Q: The target is an EF-hand domain-containing protein from Clupeocephala: MAKFLTQDQINEFKECFSLYDRQRKGKIEAKELITVMRCLGSSPTPSEVQRHLLSHNMDQEGELDFSTFLRIMHRQLQQEAPEQEILEAMRMADKEQKGFILASELRAKLTGLGEKLTDKEVDELLQEVGVGADGRVHCEQFAKAATRCHIKH

The starting design is a 64-residue minibinder: SKDEIIRRFVEAMRSSPGIPPDSILRYFLRLVMSSGMSPDDSSDLILIILFLYFRFRRRRRRRR

Backbone model:
């Protein structure tokens, strides 16, 4: 399902693109594409950026105008849904479909598997995530907190 | 195994300075969901990966 970009999103993209259009000729260097995309909240890999450039017959030495940048951003954002993807993943873990996961259950898993965090490390993590007074980590709140962290420079 | 997947995720987050952490997260979530393991095992891995991702993002920012 394709999503529309809002006029506010297009305006924001134009403003950021313009900061990297140093010669004011309506183009940015392909080398800077990944940085501009990340500034605008996208999380492309270098391989994804290379594939975007190749699909427009470019390499890292080329330049791209705003219309090409906008098409690349739109396609990339359709592939990316980090908040929605995280939320859907948490819903699969939420066996009773209540919209939350118990902090006690998370603690048992985080201390018992993989890195085996200490109880103090889990305490710090839960405080940063935002656990309700009822001992619940709400799935929508977590998904927003996780993506909000990468939006800052 | 669950431990092996978690180890690979942690190593990717630590050892891939040119790869965005969100891309690493997406790759491992897709790996778990496509692995054919039990719903309980998938649930455990998803939760652990998501919370380790959050923790790594916070620690990386503070060290810089």
């Amino acid at each position: 399902m394709a999503k529309f970009l809002t006029q506010d999103q297009i305006n924001e993209f134009k403003e950021c693109f313009s900061l990297y259009d140093r010669q004011r000729k309506g183009k940015i260097e392909a080398k800077e594409l990944i940085t501009v995309m990340r500034c605008l909240g996208s999380s492309p890999t270098p391989s994804e950026v290379q594939r975007h450039l190749l699909s427009h017959n470019m390499d890292q030495e080329g330049e791209l105008d705003f219309s090409t940048f906008l098409r690349i951003m739109h396609r990339q954002l359709q592939q990316e849904a980090p908040e929605q993807e995280i939320l859907e993943a948490m819903r699969m873990a939420d066996k009773e479909q209540k919209g939350f996961i118990l902090a006690s259950e998370l603690r048992a898993k985080l201390t018992g598997l993989g890195e085996k965090l200490t109880d103090k490390e889990v305490d710090e993590l839960l405080q940063e995530v935002g656990v309700g007074a009822d001992g619940r980590v709400h799935c929508e709140q977590f998904a927003k907190a996780a993506t909000r962290c990468h939006i800052k420079h | 195994s669950k431990d092996e997947i978690i180890r690979r995720f942690v190593e990717a987050m630590r050892s891939s300075p040119g790869i965005p952490p969100d891309s690493i997260l997406r790759y491992f979530l897709r790996l778990v969901m496509s692995s054919g393991m039990s719903p309980d095992d998938s649930s455990d891995l998803i939760l652990i990966i998501l919370f380790l991702y959050f923790r790594f993002r916070r620690r990386r920012r503070r060290r810089r």

Where do they meet?

A: The binder's third helix lays Leu47, Leu50, Phe51 and Phe54 against a hydrophobic target surface that includes Met90, Leu106, Leu110, Val129 and Phe142, with salt bridges around the edge. Its second helix lies along target Glu85 to Met92. All structures and binding effects here are predictions, and experiments might show something different.

Q: What does p.Ser23Thr + p.Arg55Phe do to the binder?

A: It is predicted to impair binding. Binder Arg55 normally pairs with target Glu121, which phenylalanine cannot do, while binder Ser23 only grazes the target. The lost charge may matter, but the mutant has no reliable pose and neither mutation is isolated.

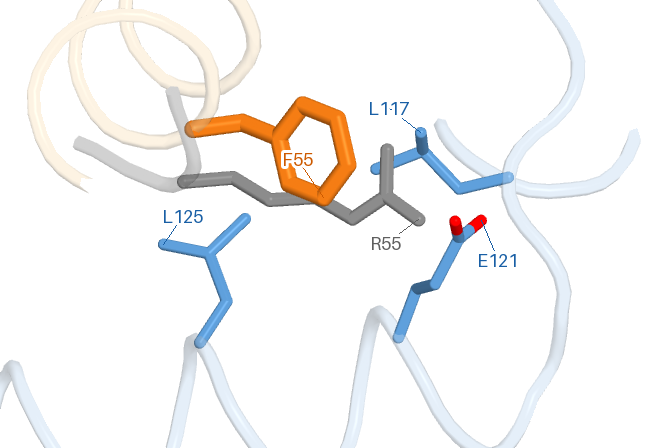
Binder p.Arg55Phe is shown with the old side chain gray, the new one orange, and target Leu117, Glu121 and Leu125 blue. The close-ups each come from a single predicted structure, whose polar contacts are dashed; a bond that most other predictions lack is treated as absent in the text.

Q: And p.Ile19Arg?

A: It comes out ahead in the prediction and becomes the running best. Isoleucine in this loop has no consistent partner, whereas arginine touches target Gly41 and hydrogen-bonds to its backbone. A long hydrogen-bond donor seems to suit that target loop.

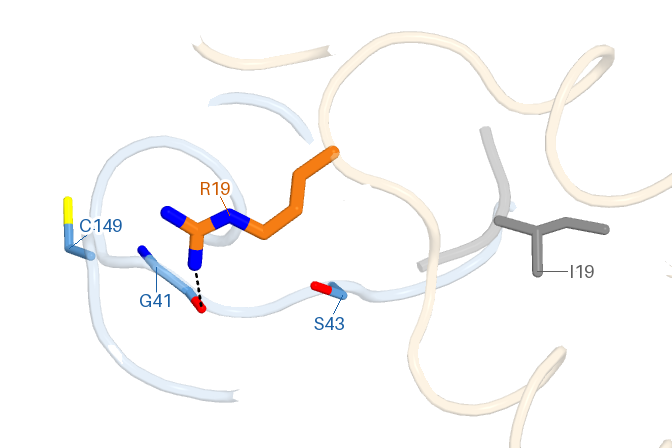
Binder p.Ile19Arg appears with target Gly41, Ser43 and Cys149, the old binder overlaid on the new pose.

Q: What about p.Asp3Tyr + p.Ile46Lys + p.Phe51Leu?

A: Predicted affinity is far lower, and the pose is uncertain. In the running best, binder Asp3 hydrogen-bonds to target Gly114, binder Ile46 meets target Ala89, and binder Phe51 sits in the hydrophobic center. Burying a charge or removing that ring could each be costly.

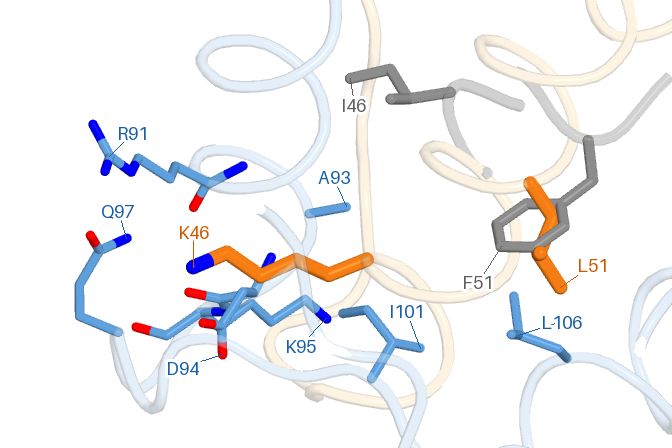
Binder p.Ile46Lys + p.Phe51Leu is overlaid on the earlier pose near target Ala93, Ile101 and Leu106.

Q: How does p.Ser34Ala + p.Leu52Tyr fare?

A: It is a poorer predicted binder. Binder position 34 has no steady contact either way. Where Leu52 only brushed the target, tyrosine rests against target Leu110 and hydrogen-bonds to the Glu115 backbone. However, the binder shifts and its Asp3 and Arg19 lose their hydrogen bonds, perhaps outweighing that gain.

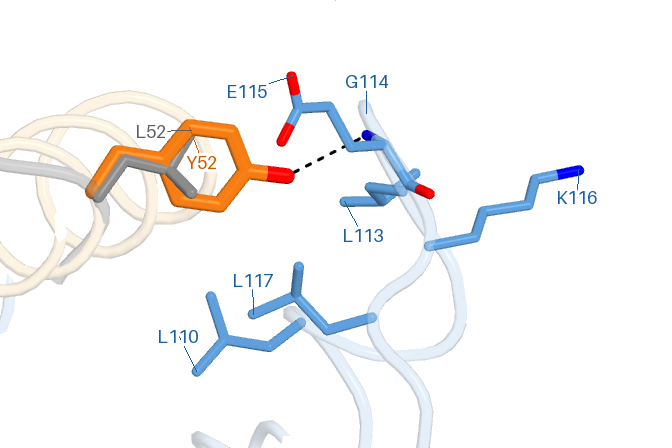
Binder p.Leu52Tyr appears with target Leu110 and Glu115, the old binder overlaid on the new pose.

Q: And p.Leu29Thr + p.Met33Phe + p.Ile48Leu?

A: This is computed to be strongly unfavorable. Binder Leu29 and Met33 normally cover target Ala89, and binder Ile48 meets target Lys109, Leu110 and Leu113. With no dependable pose, the damage cannot be assigned.

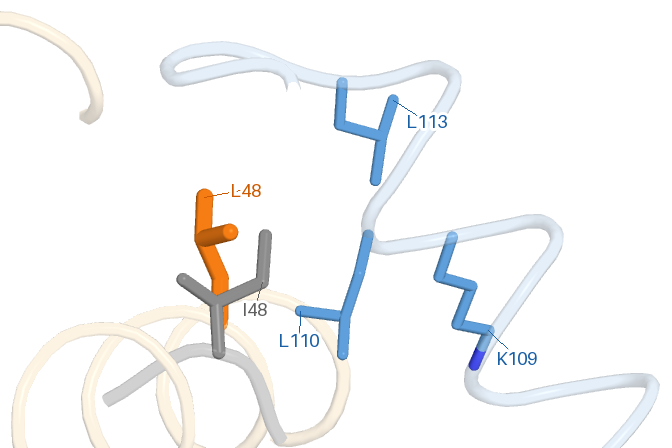
Binder p.Ile48Leu is shown with target Lys109, Leu110 and Leu113.

Q: What about p.Ile48Leu alone?

A: It comes out far behind in the prediction. Of those target partners, leucine keeps only Leu113. The pose moves, and binder Asp3 and Ile6 lose contacts, suggesting that side-chain branching matters in this background.

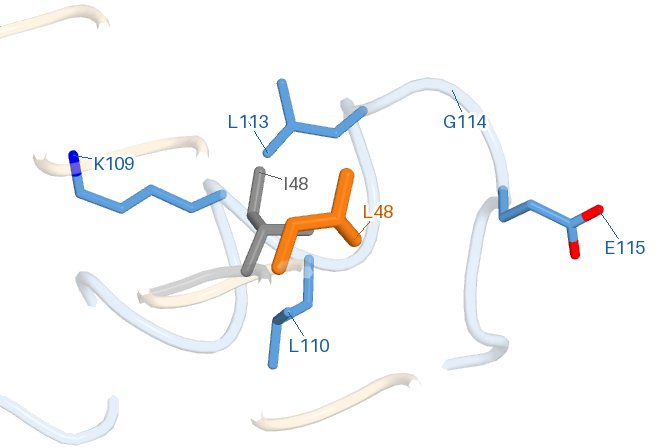
Binder p.Ile48Leu is shown near target Lys109, Leu110, Leu113 and Gly114.

Q: What does p.Phe54Trp do?

A: Predicted affinity is lower. Tryptophan keeps most of phenylalanine's partners but loses target Ala145, while binder Arg19 and Arg26 lose hydrogen bonds. The bigger ring may seat the helix less well.

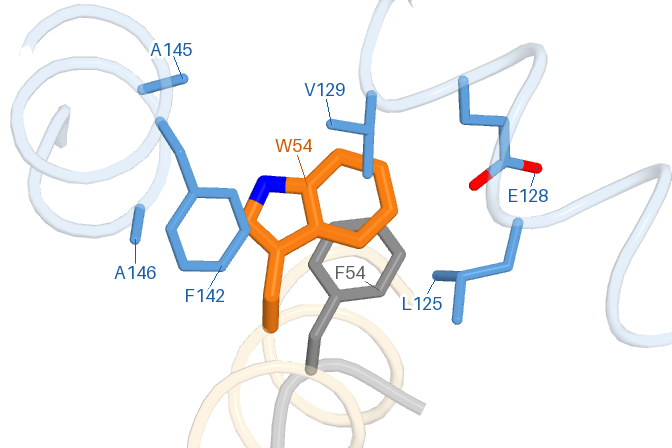
Binder p.Phe54Trp is shown among target Val129, Phe142, Ala145 and Ala146.

Q: And p.Leu29Met + p.Asp44Gly + p.Ile46Met?

A: It is a much poorer predicted binder, without a trustworthy pose. Glycine removes binder Asp44's salt bridge to target Lys109 and may loosen the helix, while both methionines replace residues touching target Ala89. Any of these could contribute.

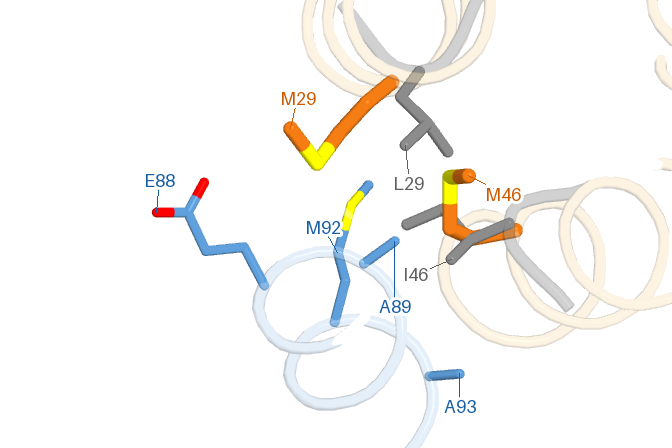
Binder p.Leu29Met + p.Ile46Met is shown with target Glu88, Ala89, Met92 and Ala93.

Q: How about p.Tyr27Gln + p.Leu52Tyr + p.Arg64Gln?

A: It is predicted to improve binding, and all three join Arg19 in the running best. Binder Tyr52 again meets target Leu110 and the Glu115 backbone; binder positions 27 and 64 have no stable contacts before or after. Since the same tyrosine appeared in a poorer mutant, the contacts do not explain the difference.

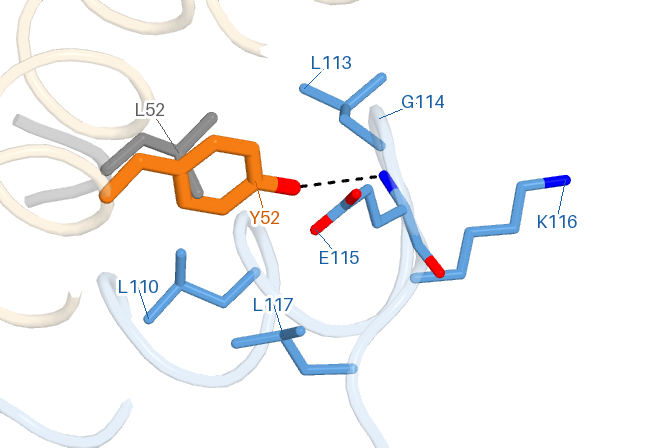
Binder p.Leu52Tyr is shown with target Leu110, Glu115 and Leu117.

Q: And p.Pro20Met + p.Ile48Leu?

A: Predicted affinity is far higher, making this the running best. Binder Pro20 only skimmed the target, but methionine lies against target Arg38 and Cys39. The pose shifts, and binder Arg19 forms a backbone hydrogen bond with target Cys39. Binder Leu48 keeps target Leu110 but loses Lys109. Met20 is a plausible source of the gain, though it is not isolated, and Leu48 may behave differently in this background.

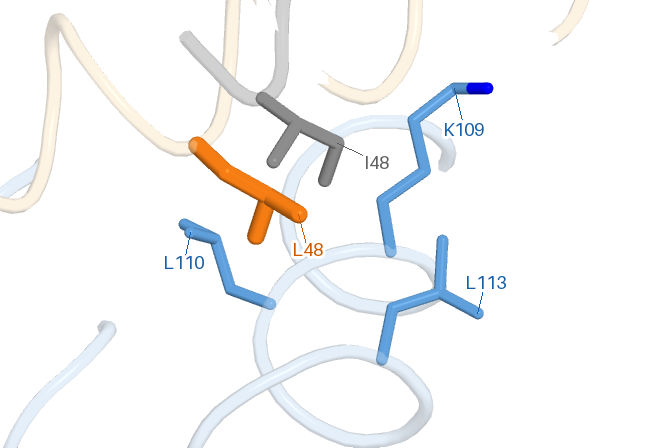
Binder p.Ile48Leu is shown beside target Lys109, Leu110 and Leu113.

Q: What about p.Leu25Lys + p.Arg61Leu?

A: It is computed to be very unfavorable. Binder position 61 trades a salt bridge with target Glu128 for contact with target Cys149, His150 and Ile151. Binder position 25 still only grazes target Ile86, but now brings a charge near it. Either change could be responsible.

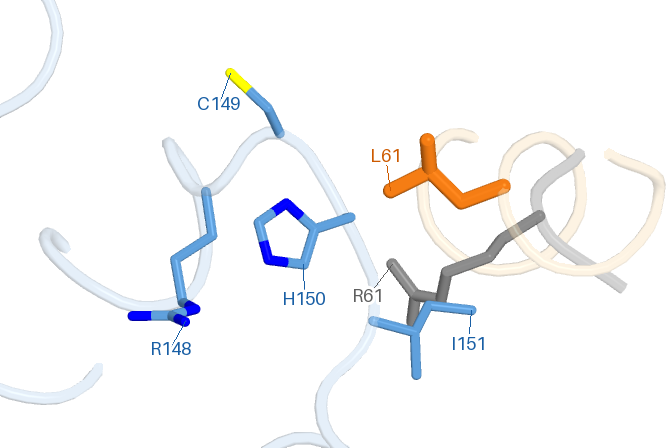
Binder p.Arg61Leu appears with target Cys149, His150 and Ile151, the old binder overlaid on the new pose.

Q: And p.Leu47Ala + p.Phe51Tyr + p.Phe54Met?

A: This mutant falls far behind in the prediction. Alanine hardly reaches the pocket that binder Leu47 filled, tyrosine loses target Leu106, Val129 and Phe142, and methionine loses target Glu128 and Ala145. Together they probably leave the hydrophobic center poorly filled.

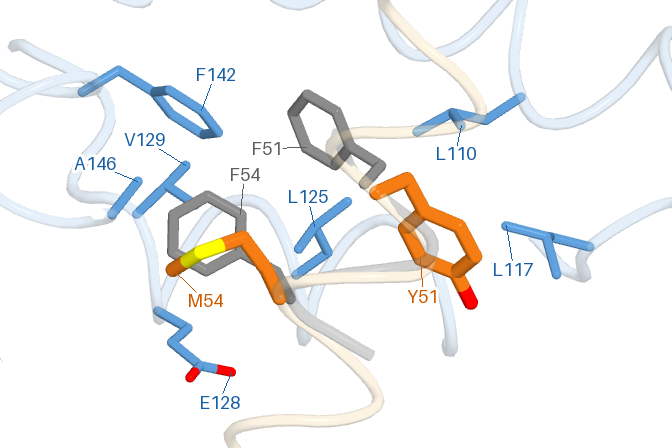
Binder p.Phe51Tyr + p.Phe54Met is shown with target Leu110, Leu125, Val129 and Phe142.

Q: What does p.Leu47Ile do?

A: It is predicted to impair binding greatly. Isoleucine touches the same target residues, Ala93, Ile101, Leu106 and Lys109, but the pose shifts and binder Arg19 and Met20 lose contacts with target Cys39. This pocket seems to need leucine's shape as well as its hydrophobicity.

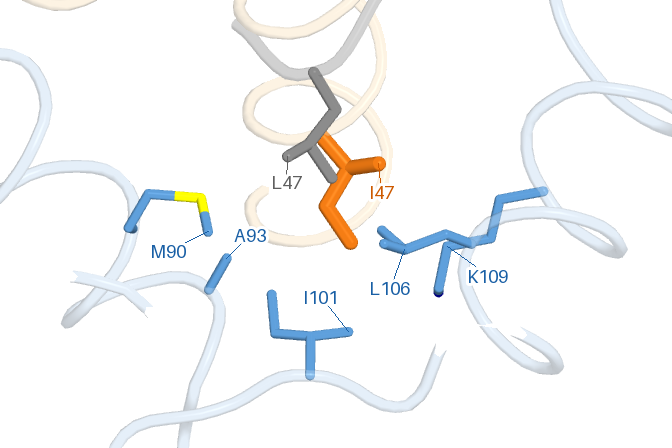
Binder p.Leu47Ile is shown with target Ala93, Ile101, Leu106 and Lys109.

Q: And p.Met33Ala?

A: Predicted affinity is much lower. From the binder's second helix, methionine reaches target Glu88, Ala89 and Met92. Alanine holds none of them, presumably because it is too short, and the binder's contacts with target Cys39 go too.

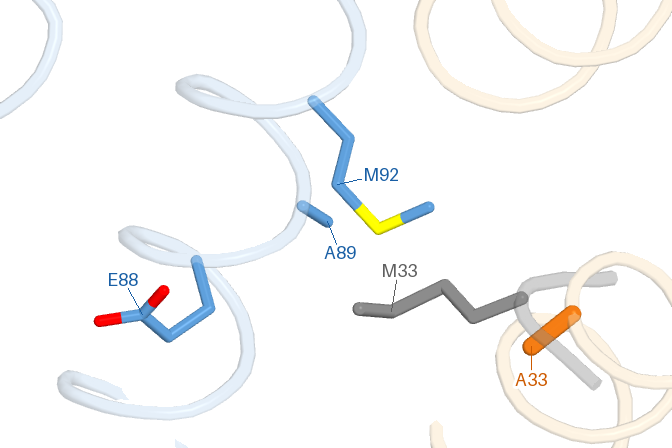
Binder p.Met33Ala is shown with target Glu88, Ala89 and Met92.

Q: How does p.Arg26Pro fare?

A: It is a far poorer predicted binder. Arginine forms salt bridges with target Glu80 and Glu85 and a hydrogen bond to the Gly41 backbone. Proline merely touches target Glu85 in a shifted pose, and may also distort the second helix.

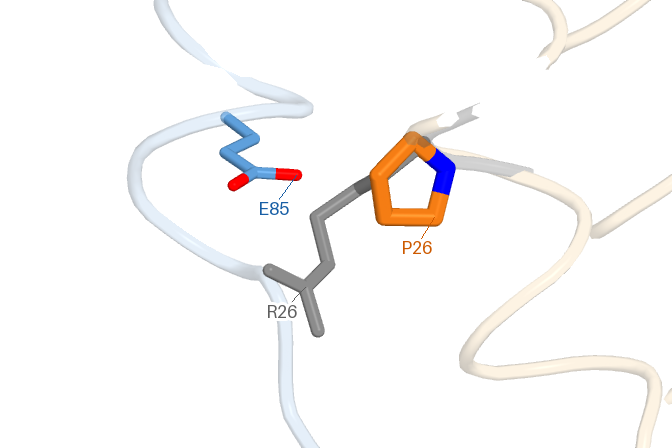
Binder p.Arg26Pro appears with target Glu85, the old binder overlaid on the new pose.

Q: What about p.Met37Leu?

A: Predicted binding is essentially unchanged, and the mutation is not kept. Neither side chain in this binder loop steadily contacts the target, which probably explains the indifference.

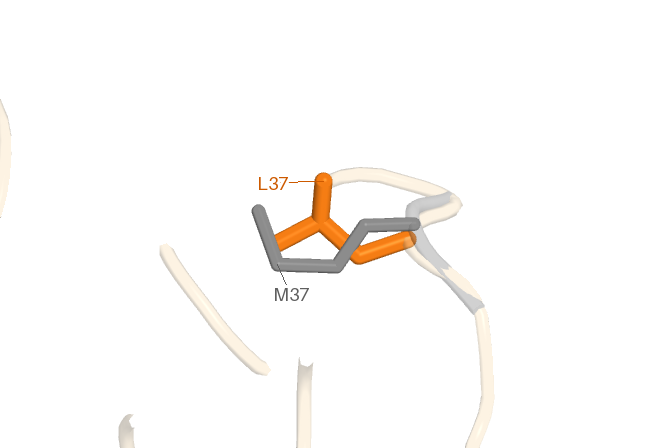
Binder p.Met37Leu is shown with no target residue close enough to draw.

Q: And p.Met20Gln + p.Leu47Ile?

A: It is computed to be strongly unfavorable. Glutamine only brushes target Arg38 and Cys39, where methionine packed, while binder Ile47 retains leucine's partners. Because p.Leu47Ile is very costly alone, glutamine's share is unclear.

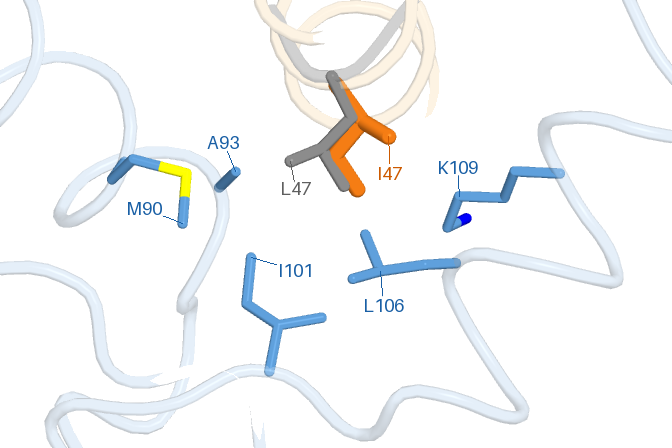
Binder p.Leu47Ile is shown among target Met90, Ala93, Ile101 and Leu106.

Q: Which design is best overall?

A: The one carrying p.Ile19Arg + p.Pro20Met + p.Tyr27Gln + p.Ile48Leu + p.Leu52Tyr + p.Arg64Gln. It is a far better predicted binder than the start, with a confidently modelled interface: SKDEIIRRFVEAMRSSPGRMPDSILRQFLRLVMSSGMSPDDSSDLILLILFYYFRFRRRRRRRQ

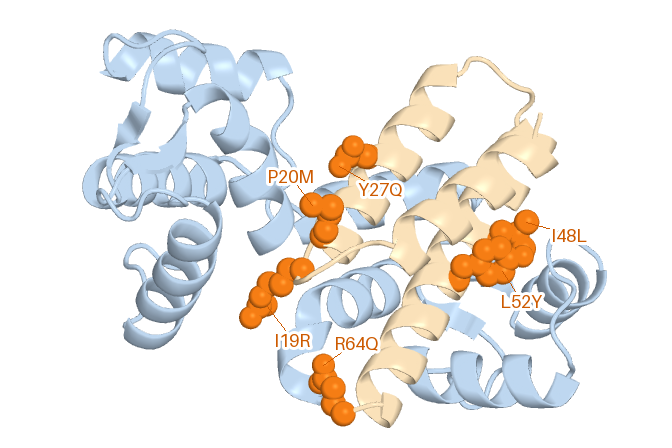
The final complex shows the target pale blue and the binder pale orange, with side chains changed from the start as orange spheres.

Q: What does this target want from a binder?

A: The predictions favor a closely fitted hydrophobic face on the third helix, with binder Leu47, Phe51 and Phe54, supported by a long nonpolar side chain at 33. Around it they favor complementary charges: binder Arg26 beside target Glu80 and Glu85 and, judging only from combined mutations, binder Asp44, Arg55 and Arg61. They also favor reaching target Arg38 to Gly41 with binder Arg19 and probably Met20.

They argue against proline at binder position 26, alanine at 33, tryptophan at 54 and hollowing out the central face. Even swapping leucine and isoleucine can be costly. Binder Leu48 and Tyr52 each appear in both better and poorer predicted binders, so they need judging alongside the rest of the sequence.